Q: The target is a DUF3024 domain-containing protein from Xanthomonadaceae, with this sequence: MLNDIERKRAEKIAARLLKPRHSPHVKSGGTTVCRVVGQAIEIYSARTAYDYSGEVIEIPIVKFRYVRTQQVWQLFWSRASGKWQGYEPMRKAEDLAELVEEVWRDSHCCFWG

The starting minibinder is: MEVKELEEGGFYADVPASYTEEEIYRELLKVFEEKFKPEKGLSDDWKLVLIIQRRPNPGLPENPPYYEVAGKFMKKQ

Predicted complex (target, then binder):
């Protein structure tokens, strides 16, 4: 379980991902939300459902899971199957900021589609 | 359009980037109405909600994007 100091630091680092994204080809430019779940931080994109109902749905984007025994953060991306899949290009890092930078850069088009 | 059924309900599909999002919705709405509603006994109180995301083609990042699509069955509020 993340303590209050660890949580606040991690949330501050991940807050970069809450900034608006702006690109003609990316539809994930809506509101993003951050949730702390146990030893993980999960980022969701809130957007209007494509059914003309006006319903807002939260789409899972990325999970950062802290593994205390190894003192590393693991990086997962969300698949349409509903599974969190390990992000093979950069599965883990000691520095959360390194993972957040890769998610923001989105080198392999896995996060902001 | 071929879909794969999810254990928790709903389905997913990989859709070529040649489709528009409107075309995807129209085709998958037909699948919902003609296949899933009758098979699962869903009344008109149920709707289809789509999550449409652009994804790289597996294995080669220079490939054109495709859509990963998830369909969820939700009760109207």
């Amino acid at each position: 379980m993340l303590n209050d100091i660890e949580r606040k630091r991690a949330e501050k680092i991940a807050a970069r991902l809450l900034k608006p994204r702006h690109s003609p080809h990316v539809k994930s430019g809506g509101t993003t939300v951050c949730r702390v779940v146990g030893q993980a931080i999960e980022i969701y994109s809130a957007r209007t459902a494509y059914d003309y109902s006006g319903e807002v749905i939260e789409i899972p984007i990325v999970k950062f899971r802290y593994v205390r025994t190894q003192q590393v953060w693991q990086l997962f991306w969300s698949r349409a199957s509903g599974k969190w899949q390990g992000y093979e290009p950069m599965r883990k890092a000691e520095d959360l900021a390194e993972l957040v930078e890769e998610v923001w850069r989105d080198s392999h088009c896995c996060f902001w589609g | 359009m071929e879909v794969k059924e999810l254990e928790e309900g709903g389905f997913y599909a990989d859709v070529p980037a040649s489709y528009t999002e409107e075309e995807i919705y129209r085709e998958l709405l037909k699948v919902f109405e003609e296949k899933f509603k009758p098979e699962k006994g869903l009344s008109d109180d149920w709707k289809l909600v789509l999550i449409i995301q652009r994804r790289p083609n597996p294995g080669l990042p220079e490939n054109p994007p495709y859509y990963e699509v998830a369909g969820k069955f939700m009760k109207k509020q």

What is the site like?

A: It spans target strands carrying R47, I57, I59, W77 and R79, and loops around Y50, A80 and C109. Every structure and binding outcome here is computed, not measured. Each variant is built on the best design so far, called the reference, and compared with it.

Q: Which binds more strongly, the starting design or a variant with Y12→F and L50→R?

A: The starting design is predicted to. Its Y12 rests against target A80 and S81, while L50 grazes target Y50 and I57. The edits remove a hydroxyl and add a charge, but the variant cannot be placed reliably, so the cause is unclear.

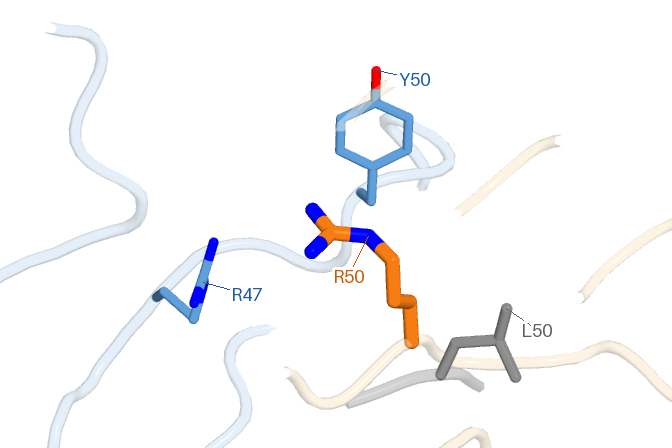
L50→R near target R47 and Y50, with the old side chain gray, the new one orange and target residues blue. These views use one predicted model apiece and draw its polar contacts as dashes; the text goes by what most predictions agree on, which may be fewer bonds.

Q: What happens to affinity with L48→P, L50→G and I52→D?

A: Predicted affinity falls, and the binding geometry becomes uncertain. All three original residues lie in binder strand 3 and only brush the target. Proline, glycine and aspartate suit strands poorly, so the strand itself may suffer.

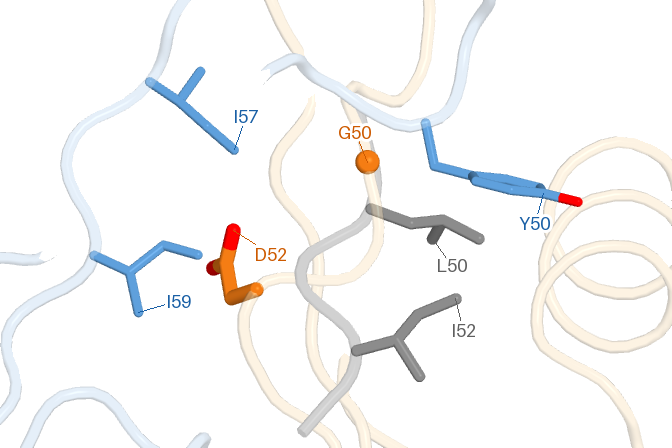
I52→D and L50→G, overlaid on the earlier pose, with target Y50, I57 and I59.

Q: How do Q53→Y, E68→W and M74→R change affinity?

A: They probably lower it, by the predictions. Binder E68 forms a salt bridge with target R79 and a hydrogen bond to the A80 backbone; binder Q53 and M74 make glancing contacts. Without a dependable model of the variant complex, no single edit can be blamed.

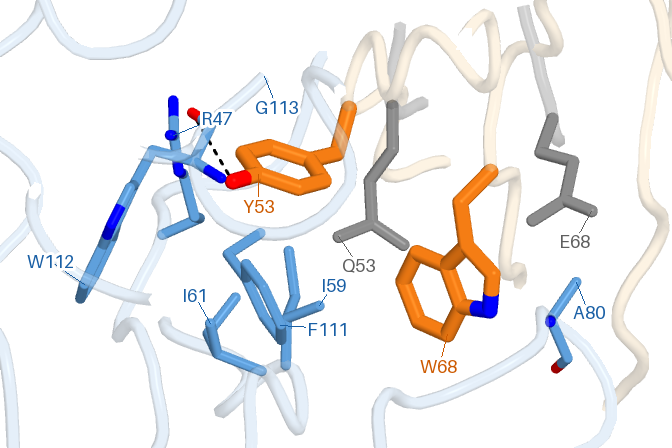
Q53→Y and E68→W amid target R47, I59, A80 and W112.

Q: How does a variant with P56→Y, A70→K and F73→W rank against the reference?

A: It is predicted to bind far more strongly and becomes the reference. Binder Y56 keeps proline's packing against target C109 and adds a backbone-to-backbone hydrogen bond, plausibly because it has the amide hydrogen proline lacks. Binder K70 only skims target A80, and binder W73 makes no lasting contact. Elsewhere, binder L50 pairs backbones with target Y50, and binder P58 reaches target P89 and H108. The edits share the credit.

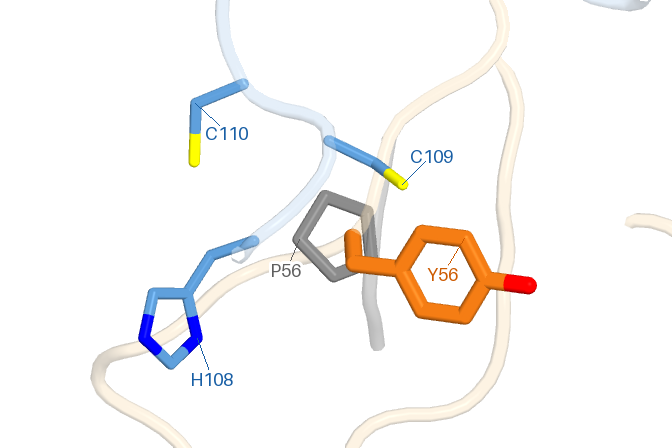
P56→Y beside target H108, C109 and C110.

Q: What happens when R55→Y and Y66→Q are introduced?

A: Computed affinity falls steeply, and no trustworthy pose emerges. Binder R55 lies against target W77 and hydrogen-bonds to the S78 and C110 backbones, while binder Y66 bonds to target R79. Tyrosine probably cannot replace arginine's spread of hydrogen-bond donors, though either edit could contribute.

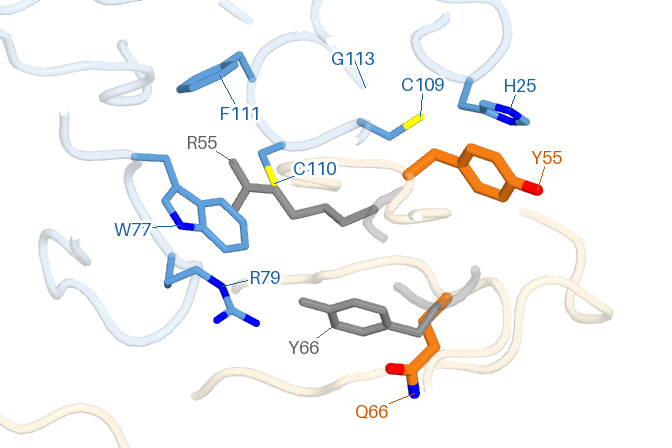
R55→Y and Y66→Q with target W77, R79 and C110.

Q: How do L6→N, Q53→H and P58→I affect binding?

A: They are expected to weaken it greatly. Binder N6 still meets target S81, and binder H53 bonds to the target G113 backbone. But I58 loses proline's contacts with target W77 and C110, and binder Y56 loses its backbone bond. Proline's rigidity may hold this loop in place.

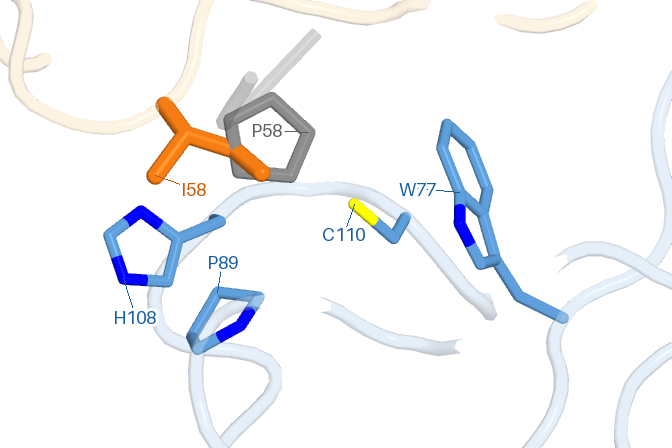
P58→I among target W77, P89, H108 and C110.

Q: Which is stronger, the reference or a variant with Y25→I and K47→D?

A: The reference, by a wide predicted margin. Binder I25 loses the ring's packing against target Y50 and D51. Reversing the charge at binder position 47 trades a salt bridge with target E55 for a hydrogen bond to target Y52. Backbone pairing with target Y50 also disappears, suggesting a looser hold on this acidic loop.

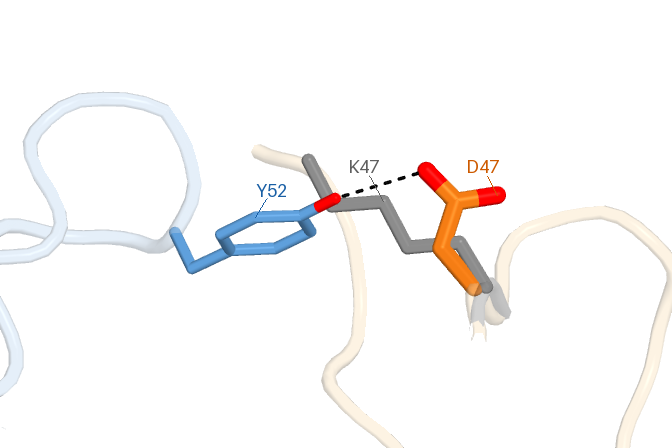
K47→D near target Y52, with the old binder overlaid on the new pose.

Q: What becomes of affinity with V49→D and P58→W?

A: It drops in the model, and the binder shifts. Its D49 gains a salt bridge with target R47, but bulky W58 only grazes the surface around target W77 and C110 where proline nestled. The new charge pair apparently cannot offset the lost packing.

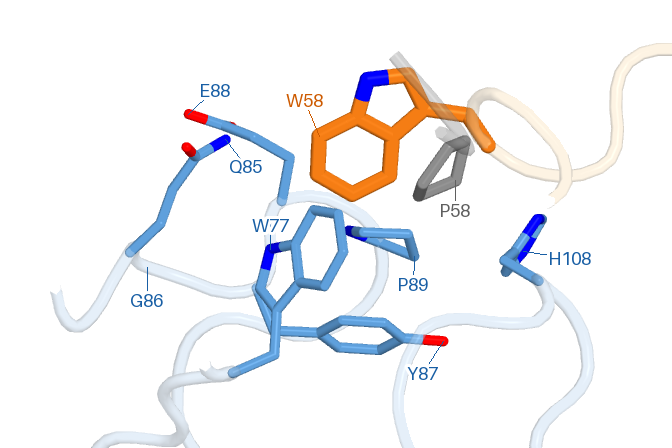
P58→W with target W77, Q85, P89 and H108.

Q: How do V49→F, I51→W and V69→F change affinity?

A: Predictions put it much lower, with no convincing bound arrangement. In the reference, binder I51 sits against target R47, I57 and I59, and binder V49 against target E55. Three large rings may overcrowd the interface or the binder's own sheet.

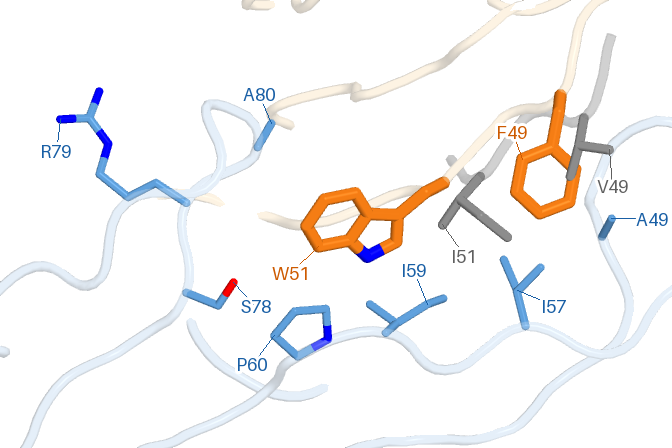
I51→W and V49→F near target A49, I57 and I59.

Q: How does a variant with E21→L and V69→L compare?

A: Predicted binding looks equivalent, so the reference stays. Binder L21 gives up a salt bridge with target K27 but still touches Y50, suggesting that the bridge is dispensable. Binder position 69 remains at the fringe of target A80.

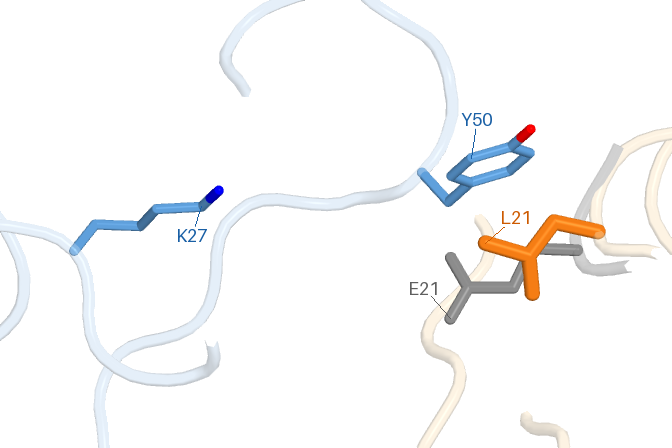
E21→L beside target K27 and Y50.

Q: What happens to affinity with E21→K and E68→W?

A: Predicted affinity rises sharply, making this variant the reference. Binder K21 keeps its contact with target Y50 without the K27 bridge. Binder W68 gives up the salt bridge to target R79, yet still lies against R79 and A80, reaches I59 and hydrogen-bonds to the S78 backbone. Indole offers both a broad nonpolar face and a donor, which may suit this patch. Neither edit is isolated, though, and E68→W also appeared in an earlier losing variant, so context seems to matter.

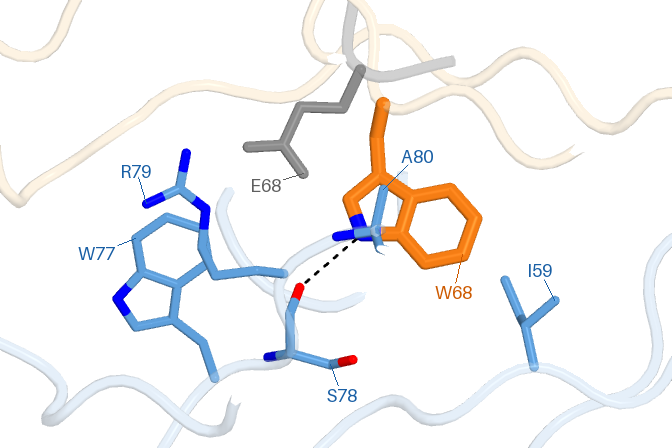
E68→W with target I59, S78, R79 and A80.

Q: How do R55→M and Y56→D alter binding?

A: Modelled binding weakens greatly. Binder M55 touches target W77 and C110 but cannot make arginine's hydrogen bonds to the S78 and F111 backbones. Binder D56 stays against target C109 without the backbone bond, so simply avoiding proline there may not suffice.

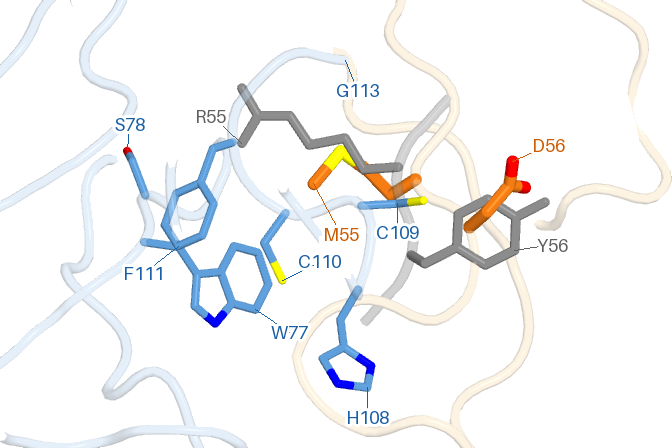
R55→M and Y56→D near target W77, S78, C109 and F111.

Q: Does the reference or a variant with Y12→S, G59→D and W68→E bind more strongly?

A: The reference is predicted to be far stronger. The small binder S12 no longer reaches target S81. Binder D59 bonds to target Q85 but sits near the like charge of E88. Binder E68 regains its bridge to target R79 while losing I59 and S78. Reduced packing and repulsion could both contribute.

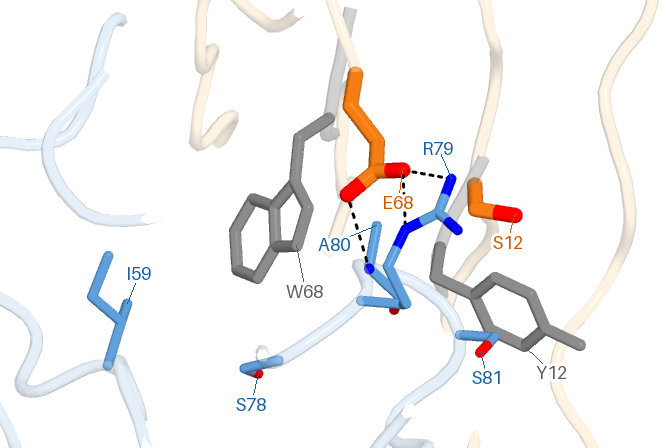
W68→E and Y12→S with target I59, R79, A80 and S81.

Q: What happens with I51→Y and I52→L?

A: Computed affinity plunges. Binder Y51 still meets target R47 and I57 and adds I59, while binder L52 still meets target Y50. Binder K70 loses a bond to the target A80 backbone, and binder K72 leaves target I57, but the contacts do not explain so large a drop.

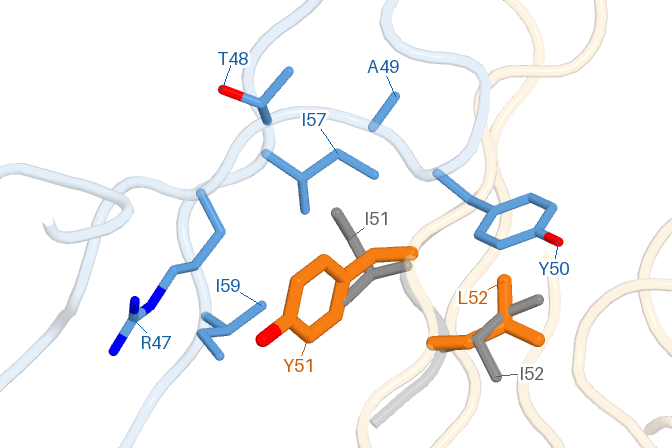
I51→Y and I52→L beside target R47, Y50, I57 and I59.

Q: How do Q53→R, W68→E and K70→A change affinity?

A: They are predicted to lower it. Binder R53 bonds to the backbone of target F111 instead of W112 and brings positive charge near R47, which may repel it. Binder E68 again trades target I59 and S78 for the salt bridge, and binder A70 loses lysine's bond to the target A80 backbone.

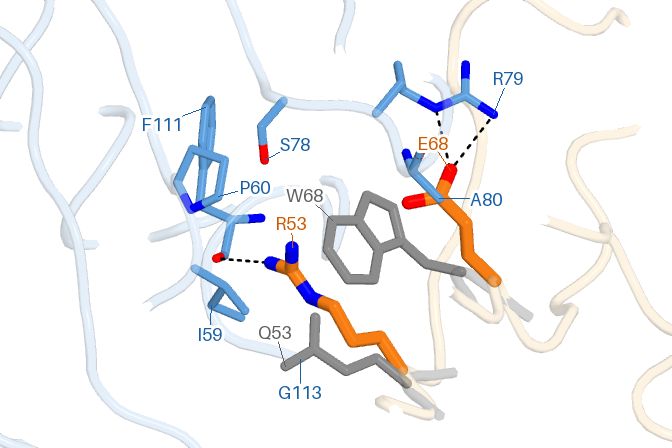
Q53→R and W68→E among target I59, R79, F111 and G113.

Q: How does a variant with D14→K and K47→A rank?

A: Far below the reference in predicted binding, with no reliable placement. The edits remove the binder's salt-bridge partners for target R79 and E55, respectively, and K14 may also repel that arginine. Their effects cannot be separated.

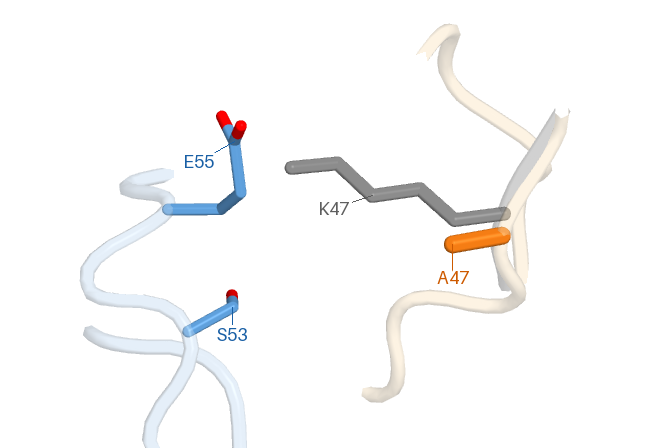
K47→A, overlaid on the earlier pose, with target S53 and E55.

Q: Which design is best overall?

A: The one carrying E21→K, P56→Y, E68→W, A70→K and F73→W. Its interface is confidently modelled, and it is predicted to bind far more strongly than the start. Its sequence is: MEVKELEEGGFYADVPASYTKEEIYRELLKVFEEKFKPEKGLSDDWKLVLIIQRRYNPGLPENPPYYWVKGKWMKKQ

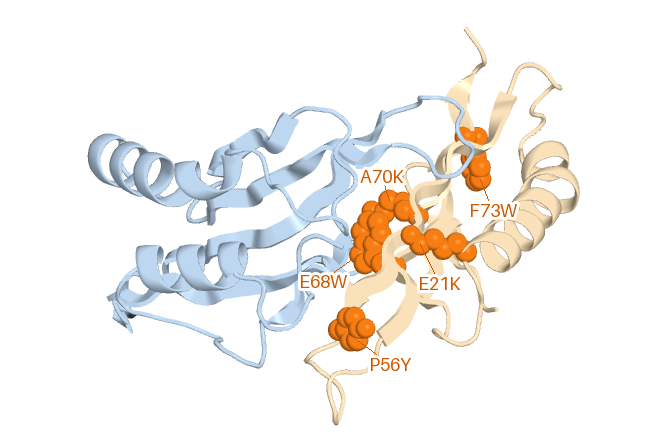
The final complex, with the target pale blue, the binder pale orange and side chains that differ from the start as orange spheres.

Q: What does this target want from a binder?

A: The predictions favor hydrogen bonds to the target's backbone, supported by close packing. Binder L50 and Y56 pair backbones with target Y50 and C109, while the polar side chains of binder Q53, R55 and K70 supply further bonds. A large aromatic donor fits binder position 68, a compact proline fits 58, and medium aliphatic residues fit 49, 51 and 52. Binder Y12 and Y25 cover target loops, while an acid at 14 and a base at 47 match target R79 and E55.

Because the edits come in groups, these preferences are inferences. The predictions disfavor strand-breaking residues in binder strand 3, large rings at 51, bulk at 58, reversed charges at 14 or 47, and replacing the arginine at 55.